Antibody Fv variants against an integration host factor-like protein

The target is the integration host factor-like helix-two turn-helix domain-containing protein from Actinomycetes.

Target sequence: MSIPTLSPEQLSAAREAATRARRARADLKARLRNGQISLGQALDEAAADDVLAHVKVVDLLKSLPRVGEKRAGEIMERLDIAPNRRLRGLGRHQAAGLRAEFPPTDK

Starting Fv, with heavy (HC) and light (LC) chains each numbered sequentially: VH: EVQLVESGAEVKKPGSSVKVSCKASGGTSSNYNISWVRQAPGQGLEWMGRINLISRNTRYAQKFQGRVTITADESTSTAYMELSSLRSEDTAVYYCARLSFRPRAAGLDYWGQGTTVTVSS VL: QSALTQPASVSGSLGQSVTISCTGTSSDVIKDNYVSWYQQHPGKAPNLMIYDTNRASGVSNRFSGSKSGNTASLTISGLQAEDEADYYCSSNINFKITVFGGGTKLTVL

Predicted starting complex, target first:
Amino acid sequence: MSIPTLSPEQLSAAREAATRARRARADLKARLRNGQISLGQALDEAAADDVLAHVKVVDLLKSLPRVGEKRAGEIMERLDIAPNRRLRGLGRHQAAGLRAEFPPTDK
Amino acid sequence: EVQLVESGAEVKKPGSSVKVSCKASGGTSSNYNISWVRQAPGQGLEWMGRINLISRNTRYAQKFQGRVTITADESTSTAYMELSSLRSEDTAVYYCARLSFRPRAAGLDYWGQGTTVTVSS
Amino acid sequence: QSALTQPASVSGSLGQSVTISCTGTSSDVIKDNYVSWYQQHPGKAPNLMIYDTNRASGVSNRFSGSKSGNTASLTISGLQAEDEADYYCSSNINFKITVFGGGTKLTVL
């Protein structure tokens, strides 16, 4: 069958929600990139917020200083994390492994 | 530093609604998780719910599901808590507080001054 | 209601130590969740004292938090008159919801 039809109000609400989601996810990644939060803190925030939990693991790792596609892939392979895994799909062991790879720095 | 300022005291009749505001200011980020916590006279703290000001993700305590609505205005960094079908038992001080994350912890690190809501016939 | 149990009151003499317990009604309320402690003086908003086992900024080293199994504990050493207040524990269960204990009134003798 064809694509479902949304009312103008439903389309506007969906666009606004998508914009907020993109900003929230971008903010999380930016705070990680700038050293404002640790990887462990980013994982905790994502556990608390379903919008943030949609971020891909690889994209979060690549937000860390000196972590590119290659290094992120190697870490994920070692921890048995599928390439397209999102944060909401991390198991407890996988999350613990990521925390151990990037422990918080004392300030 | 972060500061949370709540709206003024309210006197309400049973069956009505109240909407309390909480404006966040200070700090270097507008990404706040604001919780609402109430305290009836002589009673303990009771968590009502939480909202993220950017994502708008919300959580509600089961006790208040259906009566509480928590919203936000991102442009003014303000959270709102609306409690409907007020009863005398809803007489309390209503606090907003920021849920803050640390490397291995989380807690409500900044609190508003509290808004007294009195429900009387 | 609350899944956290605290004693209704505790007391201690000036200069002594006191410990306030916070016990979950099930093992997963405390274990693997962040627990925090709040001090509240009459007429004032609560203040964060401990998040998990770490002191909040500016909190005296007389306050310490610990967690073991299904119980979190707040210990206050060298009791001073200003420590007389209500103390609440809280747990962020699976980062989804927050619960508070019923509170403990600390009396300094």

All structures and outcomes here are computed predictions, and none has been checked by experiment.

1. What does HC R50Y + LC Y34I do, given that the CDR-H2 arginine hydrogen-bonds to the target A48 backbone and the CDR-L1 tyrosine to target D44? It is predicted to be very harmful. The Fv cannot be placed reliably, perhaps because neither replacement reproduces the original bond.

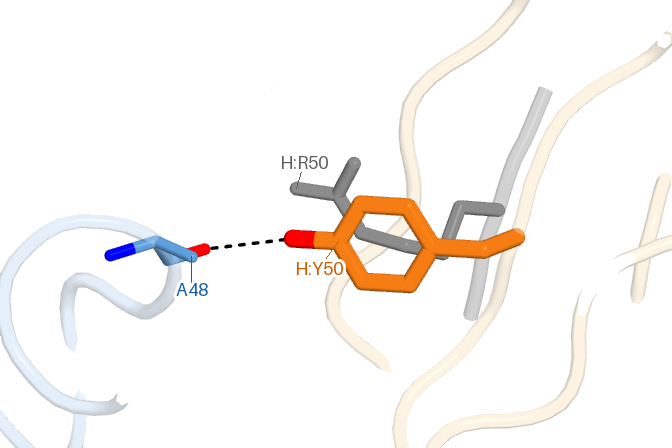
HC R50Y beside target A48, with the old side chain gray, the new one orange and the target blue. In every panel, a dashed line is a polar contact in that particular model; the discussion ignores those that don't recur across predictions.

2. How does HC S29F + P103Y fare, when the CDR-H1 serine has no stable contact and the CDR-H3 proline rests on target P104? This is a much poorer predicted binder than the start. No dependable complex emerges to show why.

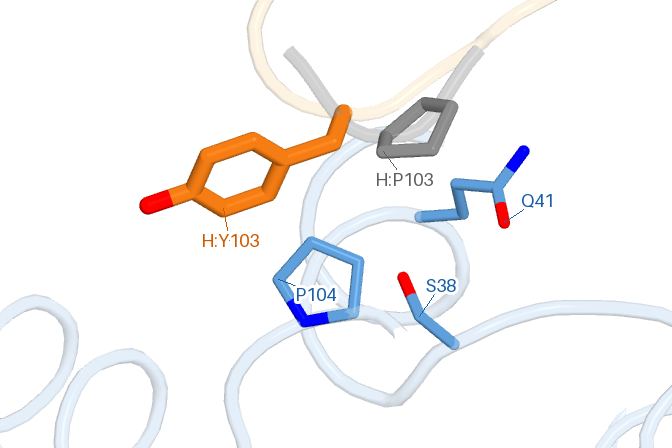
HC P103Y with target S38, Q41 and P104.

3. What about HC P103Y + LC Y34K, replacing the residues that touch target P104 and D44? The pair is computed to be favorable and becomes the best design so far. Neither new side chain holds a contact, but HC R102 now hydrogen-bonds to the target K107 backbone and HC I54 meets target D27. HC F101 loses its packing against target Q41, and HC R104 approaches the similarly charged target R99. The benefit may therefore be indirect. Since HC Y103 is tolerated here, HC S29F becomes the likelier problem in variant 2.

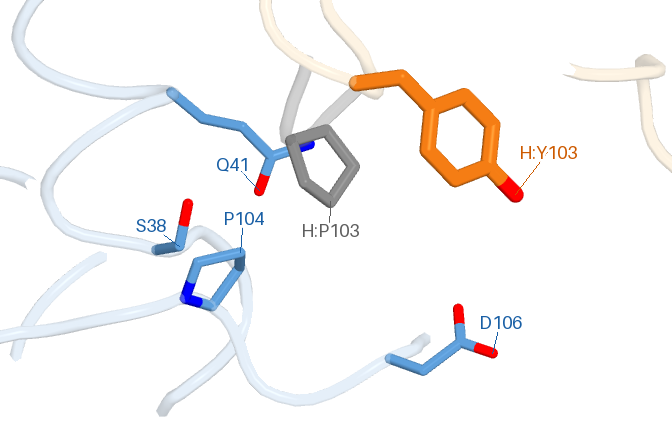
HC P103Y with target S38, Q41, P104 and D106.

4. In CDR-H2, HC R56 lies against target R20 and HC N57 against target D49, so what follows from HC R56F + N57I? The result is computed to be strongly unfavorable, with no reliable binding arrangement. Although a like-charge pairing is removed, two hydrophobic side chains may suit this charged patch badly.

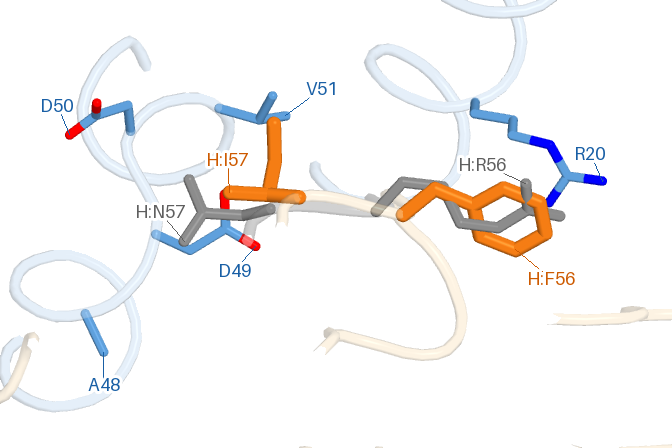
HC R56F + N57I with target R20, D49, D50 and V51.

5. Does HC N57Y + A105Y matter, when the asparagine touches target D49 and the CDR-H3 alanine has no regular partner? It is predicted to be harmless, without gain, and is not kept. HC Y57 covers target D49 and D50, while HC Y105 grazes target D44. Losses elsewhere may offset this, including the salt bridge from HC R59 to target D50.

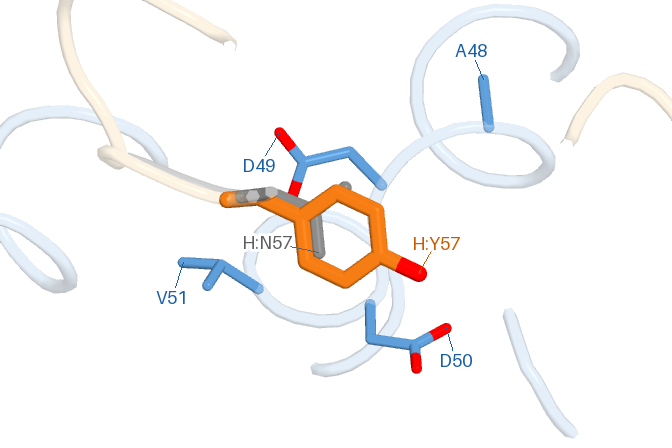
HC N57Y with target A48 through V51.

6. What happens with HC N31S + S55M, where the CDR-H1 asparagine hydrogen-bonds to target D27, and the CDR-H2 serine bonds to target D49 and touches V51? The variant is a far poorer predicted binder. Methionine packs against target A24, D49 and V51, but both original hydrogen bonds vanish, and HC N52, N57 and R59 let go of target D49 and D50. Its bulk may dislodge this polar network, outweighing new bonds from HC S29.

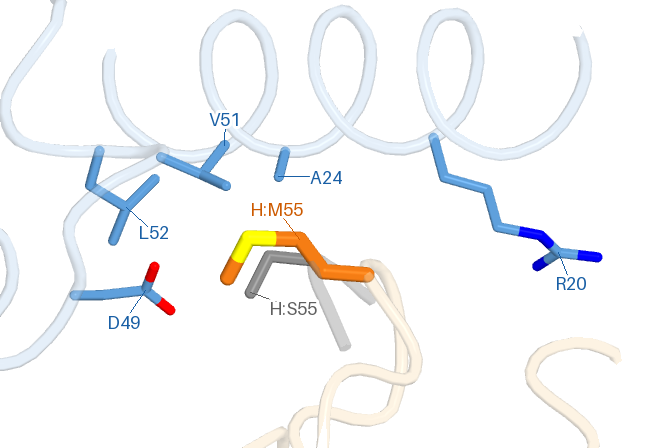
HC S55M with target A24, D49 and V51.

7. With HC R104 in CDR-H3 near target R99, and LC F95 in CDR-L3 against target D44 and A48, what does HC R104S + LC F95L bring? It is predicted to be helpful, and both mutations carry forward. Serine only brushes target D44 and R99, while leucine keeps the ring's contacts. Relief of charge repulsion is a plausible reason, though neither mutation is tested alone.

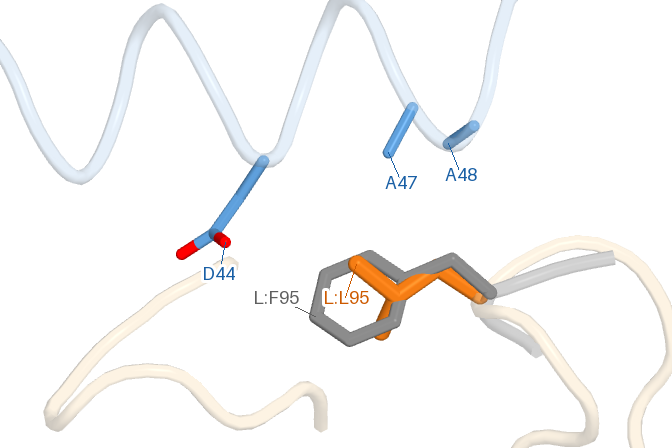
LC F95L with target D44, A47 and A48.

8. How does CDR-H3 respond to HC F101N + S104Q, when the phenylalanine lies across target D44, E45 and A48 and the serine makes only glancing contact? The change is computed to be highly unfavorable. The complex becomes uncertain, probably because a small amide cannot replace the ring's broad packing against the helix.

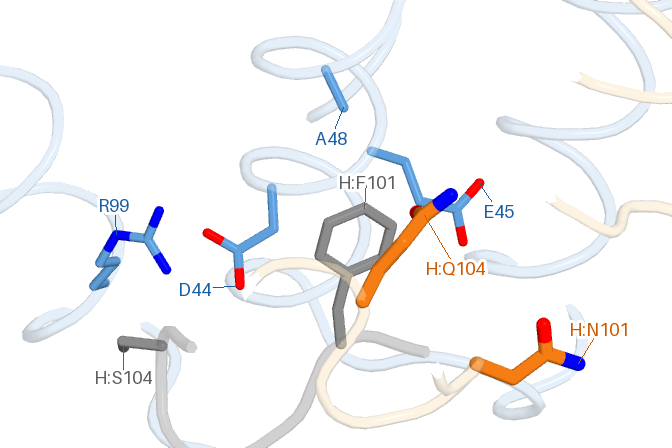
HC F101N + S104Q laid onto the earlier pose, with target D44, E45, A48 and R99.

9. What comes of HC R56G + LC L95G, removing the side chains that meet target R20 and target D44 and A48, respectively? A poorer predicted binder results. The glycines scarcely reach the target, and HC F101 loses target A48. Reduced packing and looser loops could both contribute.

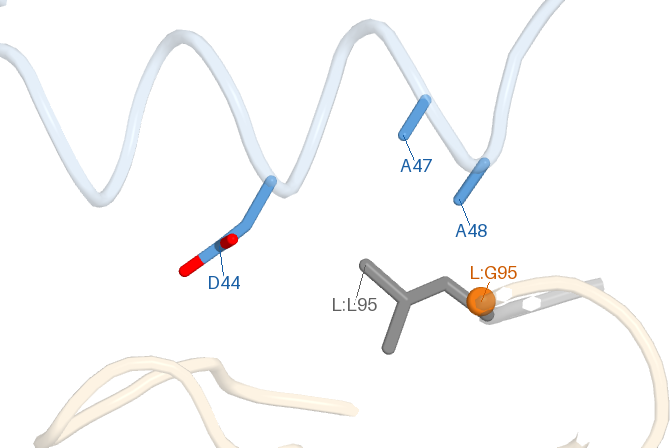
LC L95G with target D44, A47 and A48.

10. And HC S55A + LC K96E, where the serine bonds to target D49, and the CDR-L3 lysine to the target A47 backbone and D50? These mutations are predicted to be severely harmful, leaving no trustworthy pose. Alanine lacks the bonding hydroxyl, and glutamate would probably turn a salt bridge into repulsion.

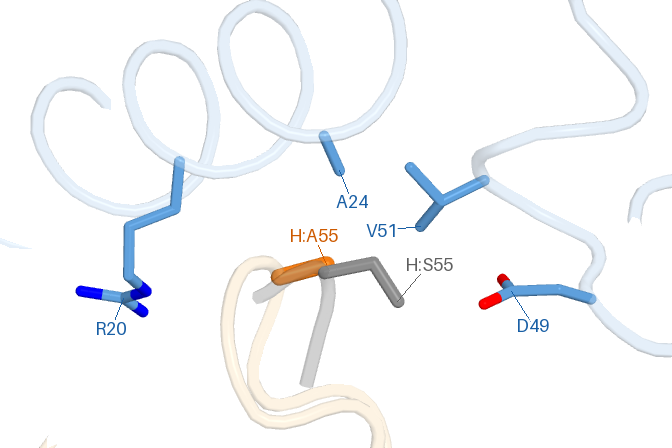
HC S55A with target A24, D49 and V51.

11. Where does HC I54F + N57G lead, given that the CDR-H2 isoleucine touches target A24 and D27 and the asparagine target D49? It is computed to be unfavorable. Phenylalanine adds contact with target R23, but glycine hardly reaches target D49, and HC N31 loses its bond to target D27. The polar losses may outweigh the added packing.

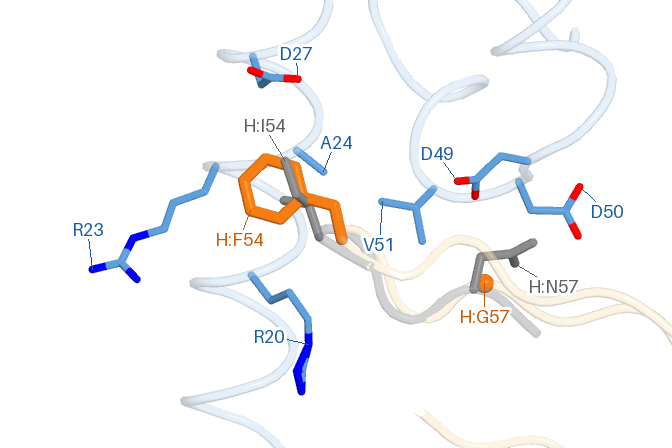
HC I54F + N57G with target R23, A24, D27 and D49.

12. What if HC R56A + LC L95E replaces the arginine at target R20 and the leucine at target D44 and A48? This gives a much poorer predicted binder. Alanine still touches target R20 and glutamate meets target A47 and A48, but HC F101 loses target A48. A negative charge near target D44 is a likely liability.

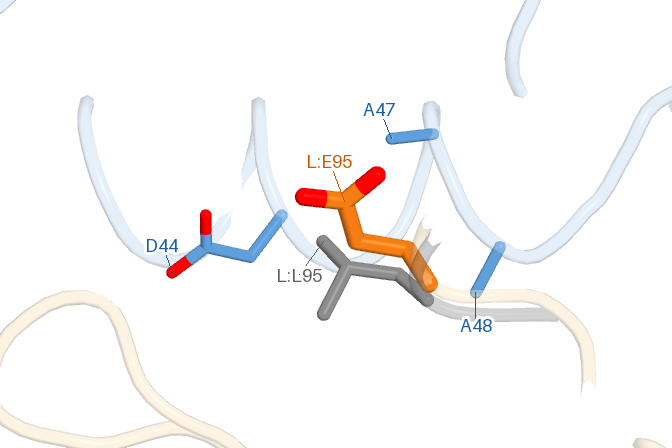
LC L95E with target D44, A47 and A48.

13. How does HC S55Y + F101R compare, changing the serine bonded to target D49 and the ring over target D44, E45 and A48? It is predicted to be very harmful. No clear binding mode remains. Tyrosine may be too large for the serine's niche, and arginine, despite its complementary charge, may pack less well than the ring.

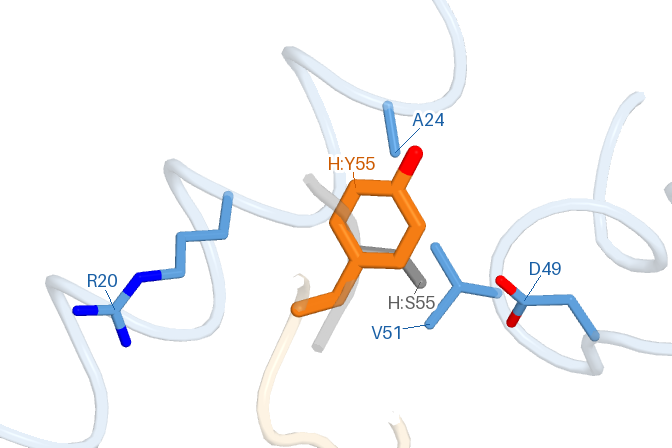
HC S55Y with target A24, D49 and V51.

14. What is the effect of HC N31D + LC L95N, when HC N31 engages target D27 and R31, and the leucine target D44 and A48? It is computed to be strongly unfavorable. HC D31 disengages, possibly repelled by target D27. LC N95 bonds to the target D44 backbone and touches A47 and A48, yet HC F101 again loses target A48.

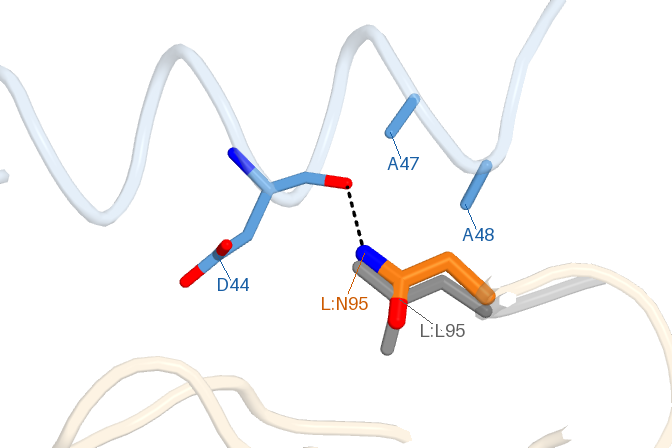
LC L95N with target D44, A47 and A48.

15. What about HC R56G + LC L95F, trimming the arginine beside target R20 and restoring the ring at target D44 and A48? The combination is predicted to be harmful. Phenylalanine also reaches target A47, and the HC L53 and I54 backbones bond to target R20, which glycine merely skims. These gains do not explain the decline, though the mutation shared with variant 9, HC R56G, is a suspect.

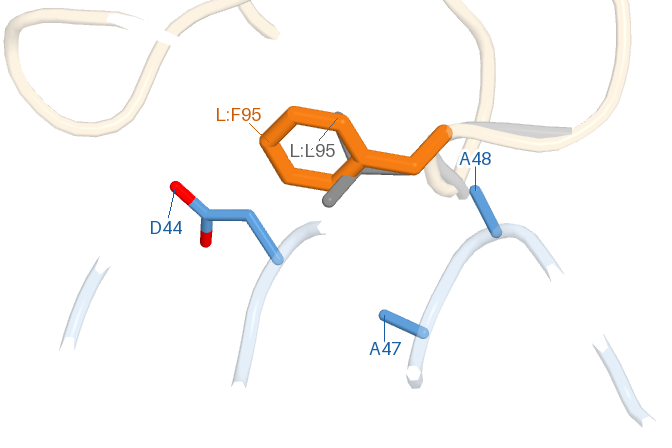
LC L95F with target D44, A47 and A48.

16. Does HC S29R + R59K shift anything, with the serine grazing target R31 and the CDR-H2 arginine paired with target D50? It is computed to be about neutral and is set aside. Lysine preserves the salt bridge, suggesting that either positive residue serves. HC R29 just reaches target Q36, and HC N31 loses its bond to target D27.

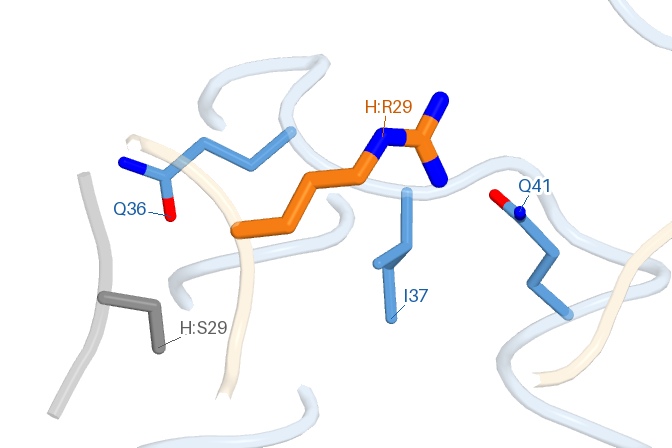
HC S29R with target Q36, I37 and Q41, the old binder laid onto the new pose.

17. What does HC N33F + I54L do, when the CDR-H1 asparagine has no lasting contact and the isoleucine meets target A24 and D27? It yields a better predicted binder, now the best design so far. Phenylalanine packs against target E45, A48 and D49, leucine retains the isoleucine's contacts, and LC L95 gains target A47. The ring probably fills unused space, although its contribution is not isolated.

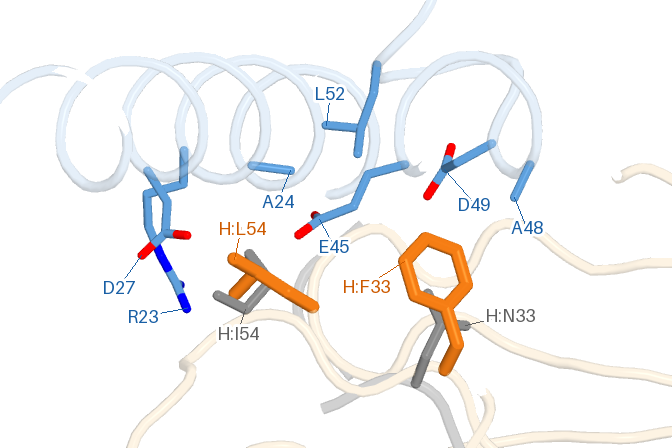
HC N33F + I54L with target A24, D27, E45, A48 and D49.

18. How does HC L53I + LC D32S fare, with the CDR-H2 leucine lacking a steady partner and the CDR-L1 aspartate brushing target R92? It is predicted to be harmless but no better, and is not adopted. Neither replacement holds a contact, so both positions seem peripheral.

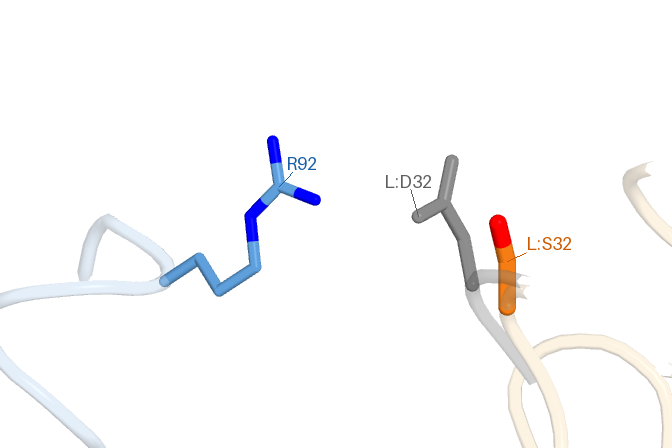
LC D32S with target R92.

The best design overall is variant 17, a far better predicted binder than the start, with a confidently modelled interface. It carries HC N33F + I54L + P103Y + R104S and LC Y34K + F95L.

Final sequence: VH: EVQLVESGAEVKKPGSSVKVSCKASGGTSSNYFISWVRQAPGQGLEWMGRINLLSRNTRYAQKFQGRVTITADESTSTAYMELSSLRSEDTAVYYCARLSFRYSAAGLDYWGQGTTVTVSS VL: QSALTQPASVSGSLGQSVTISCTGTSSDVIKDNKVSWYQQHPGKAPNLMIYDTNRASGVSNRFSGSKSGNTASLTISGLQAEDEADYYCSSNINLKITVFGGGTKLTVL

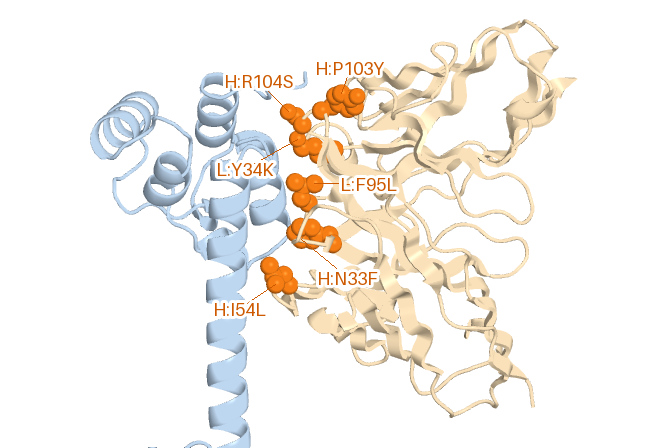
The final complex, with the target pale blue, the binder pale orange and side chains that differ from the start as orange spheres.

What does this target want from a binder? The predictions favor hydrophobic packing on the target helix from D44 to A48, with aromatic rings at HC 33 and 101 and leucine at LC 95. They also favor an aliphatic residue at HC 54, against target A24 and D27. The target's acidic loop takes polar partners: HC N52 and a small hydroxyl at HC 55 for D49, and positive charges at HC 59 and LC 96 for D50. HC R50 holds the target A48 backbone.

The predictions argue against acids at HC 31, LC 95 or LC 96, bulk at HC 55, glycine at contacting positions, and arginine at HC 104 near target R99. HC R56 appears worth keeping despite facing target R20, since every variant replacing it is a poorer predicted binder. Because all mutations come in pairs, these single-position preferences remain inferences.